The target is the AMP-binding enzyme C-terminal domain-containing protein from Pseudomonadota, and the binder is a nanobody.

Target sequence: MFIPKVELAIDEIDGILESAVIGIPDQDFGEAVAALIVYEKNECTPEVEQILKLLREKISNFKVPKQIVAIDELPRNTMGKVQKNILRDSFAMLNSKSS

Starting nanobody, with residues in both chains counted straight along the sequence: EVQLVESGGGLVQPGGSLRLSCAASGRTFSLLSMAWFRQAPGQEREFVAGIDFFFGTTLYADSVRGRFTNSRDNSKNTLYLQMNSLRAEDTAVYYCAATDTVPTRGMGRADAYKYWGQGTLVTVSS

Here is the predicted structure of the unmutated complex.
């Protein structure tokens, strides 16, 4: 499972506070990767395209997120766990409307 | 790199209606939230209504809930504010705002928004 490695690679980028990486459906390969990122406060905020460029240099192309969405705070339950099922549902809604 | 242009403001009597439009252009595919703010003379800018495109959340200020409806036309990248039952205290310059970050901490904060329009004046007077 490569999801935590992708999260670590994103989290190492200057200006990124934290990330959440999820699997999403893909027509060509069955599943692709999408990421949500939280920017550091009062830091340079790299553009999504710059983040993708940096990731392509660090990790295998198939692990590079197909989509990156910035969010000011990751949704968590009362236990502090990121609600990845909510994020997957939101990406599914977002992607179905773009086609 | 996103431009917002508001229109539809004008003079209306109390109890009347107006529909504001905000046309977005440029890199609009990256936008994740849009909102309306307003500012009356001598007052601070206040949140009116907002839409989050990622979670699908809509939020209204208490002062306008039930009277204003915020909606979006995805095909035209246009945000609308239907304002009904207008009152004198609704008189203000109305601003469209947008951002490419999901505003989980709150749609009502002006600092959540990266792009702003120039505003459209709404005057509610007898």

Everything below, the structures as well as the verdicts on binding, comes from computer prediction and not from experiment.

The first step makes one change, Thr101Val, in the binder's third loop (CDR3). Thr101 lies against the target's Ala70, at the end of a strand, and Ile71 and Asp72 in the loop that follows. The change is predicted to boost binding, and Val101 is carried forward. Valine touches the same three target residues, while the backbone hydrogen bond from the binder's Phe54 to the target's Ser90 disappears. Valine is greasier than threonine, which probably suits Ala70 and Ile71 better.

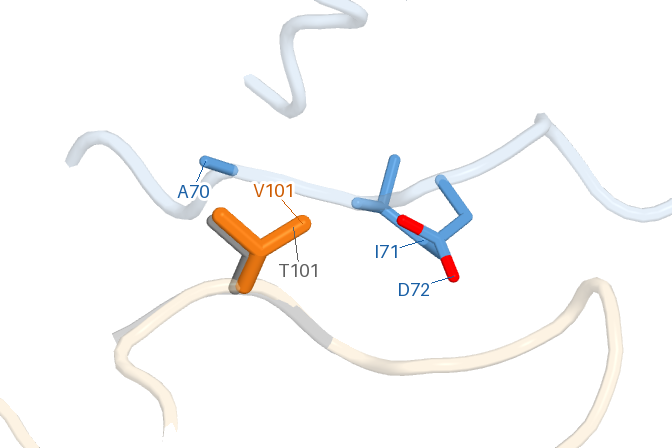
Thr101Val beside the target's Ala70, Ile71 and Asp72, with the old side chain in gray, the new one in orange and the target's residues in blue. Each close-up shows one of several predicted models, with close polar atoms joined by dashes; the text counts only contacts that most of the models share.

The second step combines Phe54Ile, Val102Leu and Thr104Val. Phe54, in the second loop (CDR2), sits among the target's Leu36, Val69, Ser90 and Phe91. Val102 pairs backbone to backbone with the target's Ala70 and Asp72 and leans on Ile71. Thr104 also touches Ile71, and its side chain hydrogen-bonds to the backbone of Glu73. Together the changes are predicted to destabilize the complex severely, so the parent stays. The model finds no dependable placement for this variant, leaving no new contacts to read. One plausible factor is that valine at 104 cannot make threonine's side-chain hydrogen bond, but the three changes can't be separated.

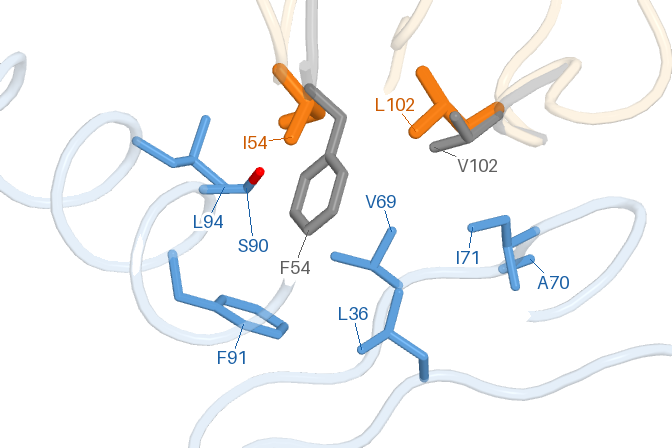
Phe54Ile and Val102Leu, with the variant laid onto the earlier design's pose, near the target's Leu36, Val69, Ala70, Ile71, Ser90, Phe91 and Leu94.

The third step is a single change, Gly106Leu, further along CDR3. Gly106 has no lasting contact with the target. The result is a large predicted loss, and glycine stays in the parent. The variant's position on the target can't be trusted, so its contacts explain nothing directly. Perhaps this loop, as it stands, has little room for a bulky side chain in place of glycine's single hydrogen.

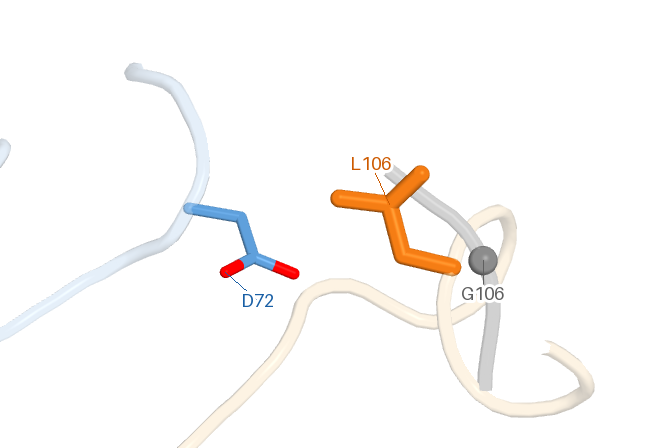
Gly106Leu, with the variant laid onto the earlier design's pose, near the target's Asp72.

In the fourth step, Leu32Glu, Phe54Tyr and Val101Ala arrive together. Leu32, in the first loop (CDR1), rests on the target's Val69. Phe54 fills its place among Leu36, Val69, Ser90 and Phe91, and Val101 covers Ala70, Ile71 and Asp72. The trio is predicted to diminish binding drastically, and none of it is kept. No reliable pose emerges. Placing a charged glutamate where leucine met greasy Val69 is a likely handicap, though its share of the loss is unknown.

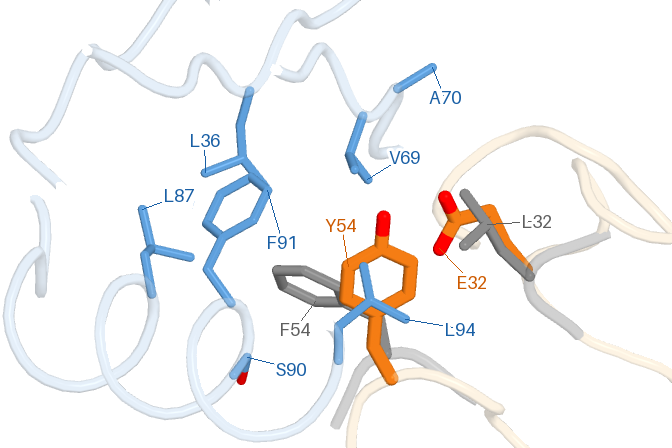
Phe54Tyr and Leu32Glu, with the variant laid onto the earlier design's pose, near the target's Leu36, Val69, Ala70, Leu87, Ser90, Phe91 and Leu94.

The fifth step joins Phe53Trp in CDR2 with Arg105Asn and Arg109Leu in CDR3. Phe53 has no lasting contact with the target. Arg105 lies along the target's Asp72 and Glu73, though it also sits near Lys41, which carries the same positive charge. Arg109 just grazes Asp72. The combination brings a large predicted loss, so the parent is unchanged. Again the variant has no trustworthy pose. Two positive charges vanish beside an acidic patch, which may well contribute.

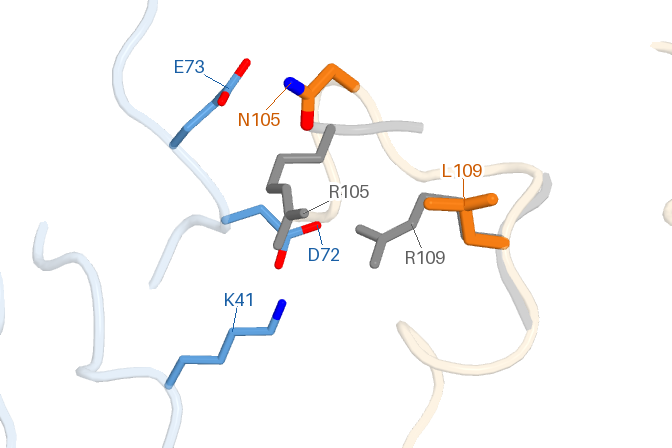
Arg105Asn and Arg109Leu, with the variant laid onto the earlier design's pose, near the target's Lys41, Asp72 and Glu73.

The sixth step tries Asp100Glu alone. Asp100 sits at the start of CDR3 and only brushes the target's Ala70. Predicted binding is essentially unchanged, and the parent keeps its aspartate. Glutamate brushes Ala70 in the same way. It has the same negative charge and is only slightly longer, so at a position with so little contact, a neutral result is unsurprising.

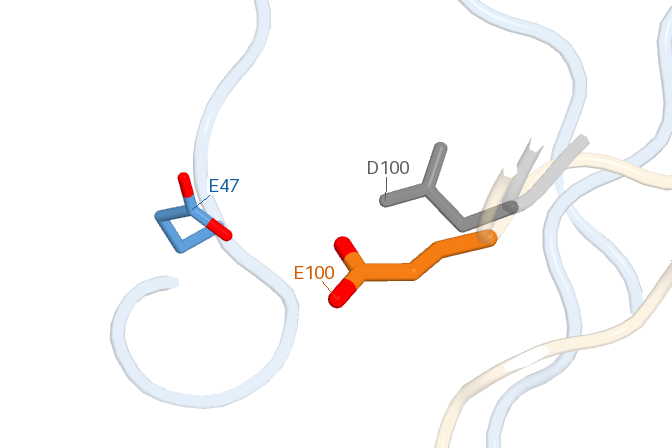
Asp100Glu, shown with the target's Glu47.

The seventh step makes three changes in CDR3: Val101Ile, Pro103Leu and Gly106Leu. Val101 covers the target's Ala70, Ile71 and Asp72, Pro103 scarcely reaches Asp72, and Gly106 makes no steady contact. This set is predicted to stabilize the complex, and all three changes enter the parent. Ile101 now reaches Tyr39 as well as Ala70 and Ile71. Leu103 lies against Asp72, and Leu106 does too, adding a backbone hydrogen bond to it. In exchange, Thr104 loses its hydrogen bond to Glu73's backbone, while Arg105 no longer lies on Asp72 or crowds Lys41. The added contact along CDR3 probably helps. Leucine at 106 did badly by itself, so its effect seems to depend on its neighbors.

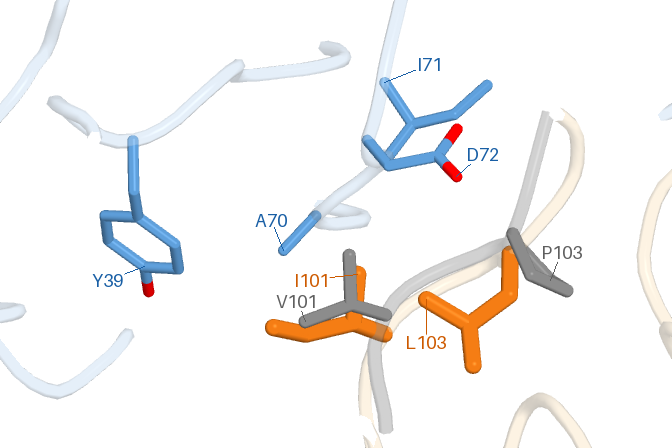
Val101Ile and Pro103Leu near the target's Tyr39, Ala70, Ile71 and Asp72.

The eighth step brings Phe53Ile, Asp100Ser and Val102Thr. Phe53 now lightly touches the target's Leu94, and Asp100 still only grazes Ala70. Val102 keeps its backbone pairing with Ala70 and Asp72 and its side-chain contact with Ile71. Together the changes are predicted to weaken binding greatly, and the parent stands. The model can't place the variant with confidence. Threonine is more polar than valine and so a poorer match for Ile71, which may be part of the story.

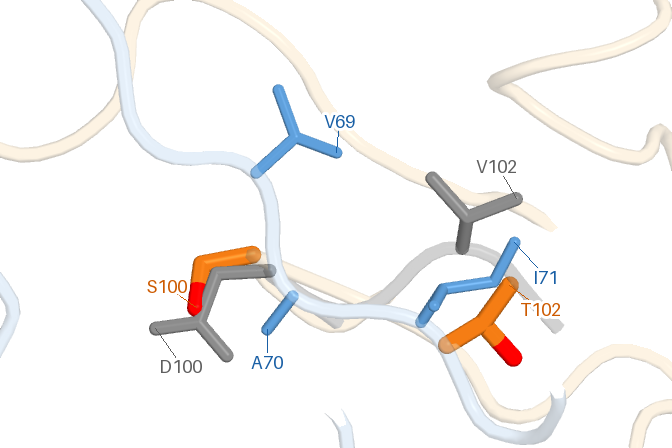
Val102Thr and Asp100Ser, with the variant laid onto the earlier design's pose, near the target's Val69, Ala70 and Ile71.

The ninth step tests Leu103Glu by itself. Leu103 rests against the target's Asp72. The change is predicted to diminish binding, and leucine remains. Glu103 ends up close to Asp72, and since both side chains are negatively charged, repulsion is the likely reason.

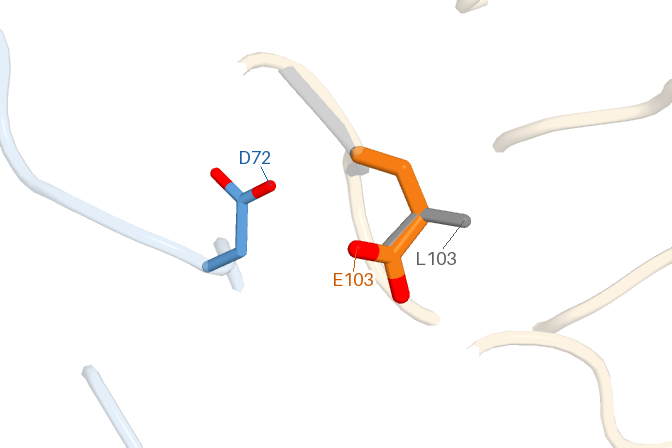
Leu103Glu beside the target's Asp72.

The tenth step combines Phe54His, Leu103Asp and Thr104Lys. Phe54 is surrounded by the target's Leu36, Val69, Ser90, Phe91 and Leu94. Leu103 lies on Asp72, and Thr104 hydrogen-bonds to Asp72 through both its backbone and its side chain. The outcome is a large predicted loss, and nothing is carried forward. There is no dependable pose to inspect. Histidine is more polar than phenylalanine, a likely drawback in a mostly greasy pocket, but the blame can't be divided among the three.

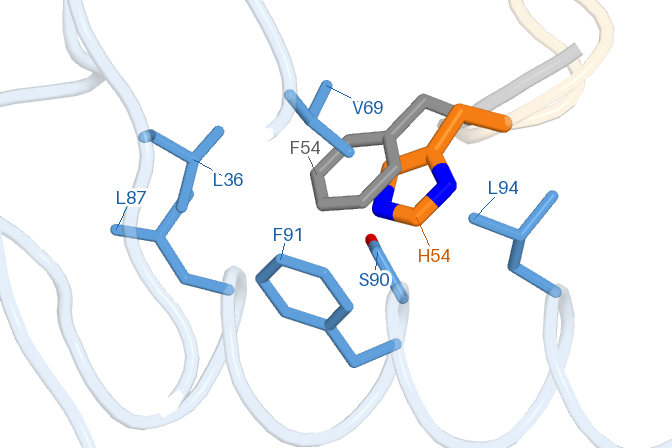
Phe54His, with the variant laid onto the earlier design's pose, near the target's Leu36, Val69, Leu87, Ser90, Phe91 and Leu94.

In the eleventh step the changes are Ile101Thr, Leu103Pro and Gly108Arg. Ile101 lies on the target's Tyr39, Ala70 and Ile71, Leu103 on Asp72, and Gly108 on nothing steady. The set is predicted to destabilize the complex, though less drastically than many others, and the parent holds. The binder shifts on the target. Thr101 now touches Val69 and Ala70 and hydrogen-bonds to Ala70's backbone, while Pro103 spreads over Tyr39, Ala70, Ile71 and Asp72. Arg108 still touches nothing steadily. Asp100 gains Val48 and Arg105 gains Asp72, but Phe54 lets go of Ser90 and Leu94, and Phe55 of Ile86. The weaker hold on the target's helices may outweigh the new contacts.

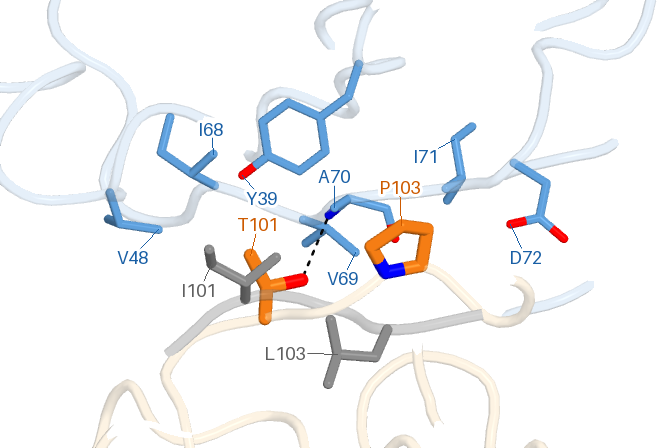
Ile101Thr and Leu103Pro, with the old binder laid onto the new pose, near the target's Tyr39, Val48, Ile68, Val69, Ala70, Ile71 and Asp72.

The twelfth step pairs Phe55Ile in CDR2 with Thr104Ser and Arg105Tyr in CDR3. Phe55 nestles among the target's Ile71, Pro75, Ile86, Leu87 and Ser90. Thr104 makes its two kinds of hydrogen bond to Asp72. Arg105 adds a backbone hydrogen bond to Asp72 and a salt bridge with Glu73. The trio is predicted to cut binding sharply, so the parent stays. No pose is reliable enough to read. Tyrosine, being uncharged, can't replace arginine's salt bridge, which is one probable cost among the three changes.

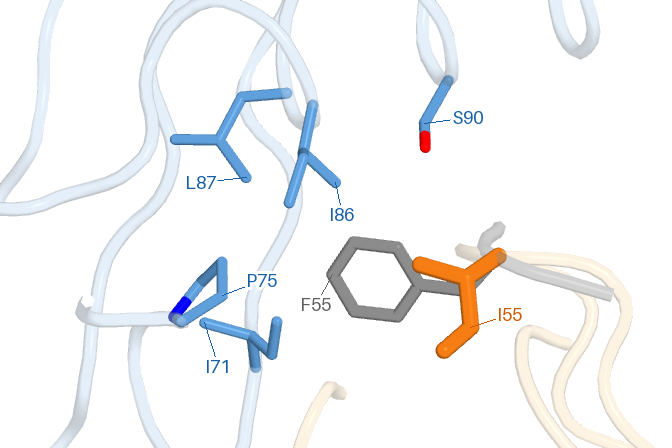
Phe55Ile, with the variant laid onto the earlier design's pose, near the target's Ile71, Pro75, Ile86, Leu87 and Ser90.

The thirteenth step makes the changes Phe54Leu, Asp100Ile and Ile101Ala. Phe54 occupies its pocket of Leu36, Val69, Ser90, Phe91 and Leu94 on the target, Asp100 skims Ala70, and Ile101 covers Tyr39, Ala70 and Ile71. A large predicted loss follows, and all three are dropped. The variant has no settled pose. Alanine is much smaller than isoleucine and would probably cover less of the target, but the contacts can't confirm it.

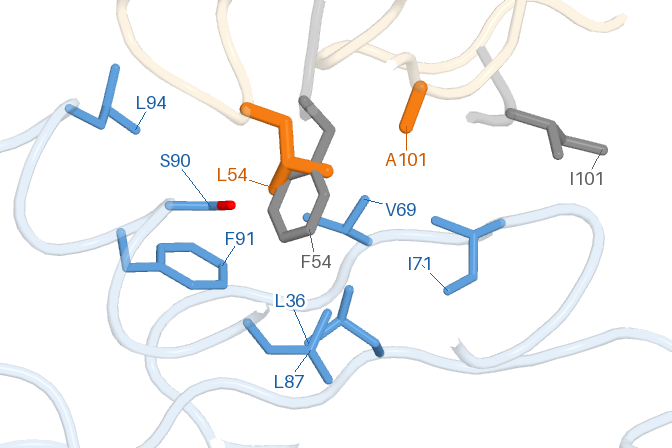
Phe54Leu and Ile101Ala near the target's Leu36, Val69, Ile71, Leu87, Ser90, Phe91 and Leu94.

The fourteenth step swaps among greasy residues: Phe55Leu, Ile101Val and Leu106Ile. Phe55 touches the target's Ile71, Pro75, Ile86, Leu87 and Ser90. Ile101 touches Tyr39, Ala70 and Ile71, and Leu106 meets Asp72 with both side chain and backbone. Predicted binding barely moves, and the parent is retained. Leu55 keeps only Ile71, Val101 gives up Tyr39, and Ile106 preserves both of its contacts. Phe54 regains a backbone hydrogen bond to Ser90, which may offset some of what is lost, though the contacts alone don't fully explain so even a result.

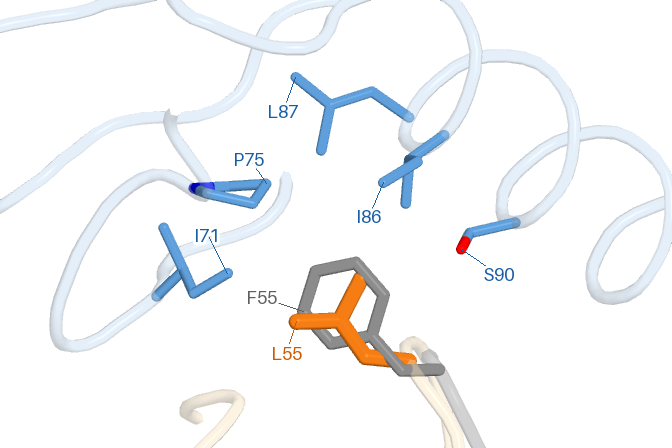
Phe55Leu near the target's Ile71, Pro75, Ile86, Leu87 and Ser90.

The fifteenth step introduces Phe54Met, Phe55Trp and Ile101Phe. The old residues are the parent's greasy core: Phe54 against the target's Leu36, Val69, Ser90, Phe91 and Leu94, Phe55 against Ile71, Pro75, Ile86, Leu87 and Ser90, and Ile101 against Tyr39, Ala70 and Ile71. The set is predicted to destabilize the complex heavily, and the parent survives. Its pose is too uncertain to interpret. All three replacements are greasy, so greasiness alone is evidently not enough, and size or shape may matter.

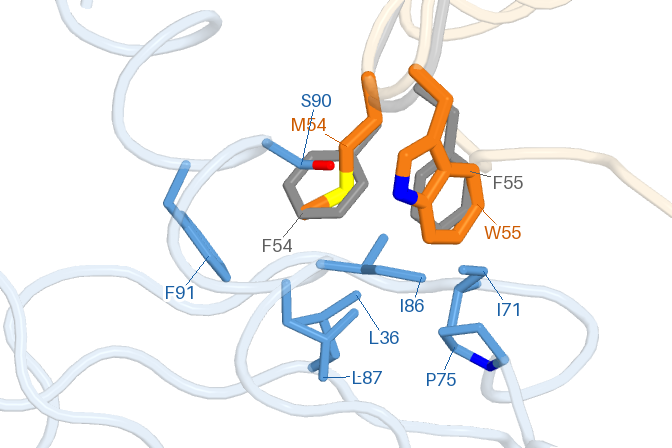
Phe54Met and Phe55Trp near the target's Leu36, Ile71, Pro75, Ile86, Leu87, Ser90 and Phe91.

The sixteenth step isolates Phe55Trp. Phe55 sits against the same five target residues, from Ile71 to Ser90. The change is predicted to diminish binding, and phenylalanine stays. Trp55 touches all five, and the binder's Lys114 even gains a salt bridge with the target's Glu47, although Asp100 now comes near that same negative charge. The contacts don't clearly account for the loss; tryptophan's extra bulk may fit less comfortably.

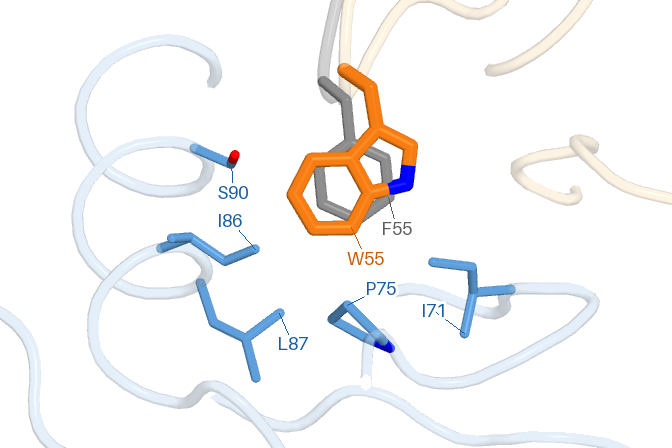
Phe55Trp near the target's Ile71, Pro75, Ile86, Leu87 and Ser90.

The seventeenth step changes only Thr104His. Thr104 hydrogen-bonds to the target's Asp72 through both backbone and side chain. The change brings a large predicted loss, and threonine is kept. The binder shifts, His104 finds no steady partner on the target, and Arg105 no longer lies against Glu73. Histidine's larger ring probably does not fit where compact threonine did.

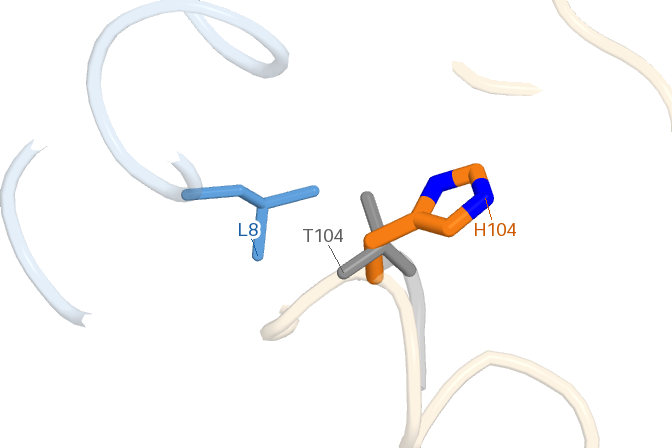
Thr104His, with the old binder laid onto the new pose, near the target's Leu8.

The best design overall is the one from the seventh step. It differs from the starting nanobody by Thr101Ile, Pro103Leu and Gly106Leu, and its predicted binding is far better.

Final design: EVQLVESGGGLVQPGGSLRLSCAASGRTFSLLSMAWFRQAPGQEREFVAGIDFFFGTTLYADSVRGRFTNSRDNSKNTLYLQMNSLRAEDTAVYYCAATDIVLTRLMGRADAYKYWGQGTLVTVSS

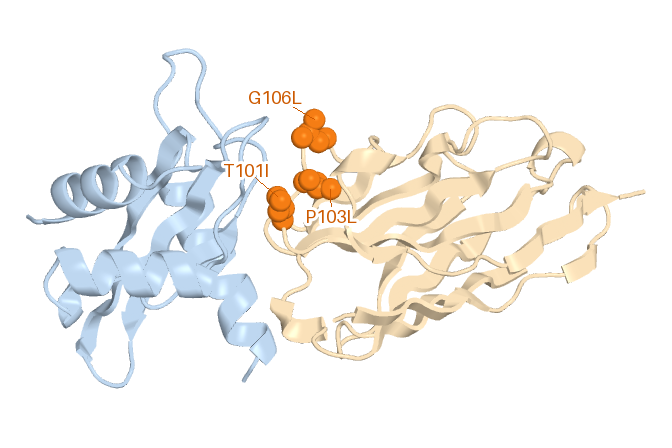
The whole final complex, with the target in pale blue, the binder in pale orange and the side chains that differ from the start as orange spheres.

For this target, the predictions favor a binder that joins two greasy anchors to a CDR3 loop lying along Ala70 to Glu73. Phenylalanine at 54 fills the pocket formed by the target's Leu36, Val69, Ser90, Phe91 and Leu94. Every replacement tried there fell in a group that lost heavily, though none was tested alone. Phenylalanine at 55 suits the neighboring patch of Ile71, Pro75, Ile86, Leu87 and Ser90. Tryptophan alone is predicted to be worse there, while leucine was tolerated in one mixed set.

In CDR3, position 101 favors a branched, greasy side chain, valine or isoleucine, against Ala70 and Ile71. Alanine, threonine and phenylalanine appeared only in losing groups. Valine at 102 accompanies the backbone pairing with Ala70 and Asp72, and neither leucine nor threonine did well there in company. Threonine at 104 is the clearest polar requirement, since histidine alone costs a great deal. Arginine at 105 matches the negative charge of Glu73, and its uncharged replacements appeared only in losing groups.

Near Asp72, the predictions favor leucine at 103 and advise against adding negative charge, as glutamate alone showed. Leucine at 106 belongs with isoleucine at 101 and leucine at 103; placed by itself in the earlier loop, it was predicted to be very harmful. Position 100, at the edge, accepts either aspartate or glutamate. The main things to avoid are acidic side chains facing Asp72, a bulky ring at 104, and the assumption that any greasy residue can stand in for the two phenylalanines.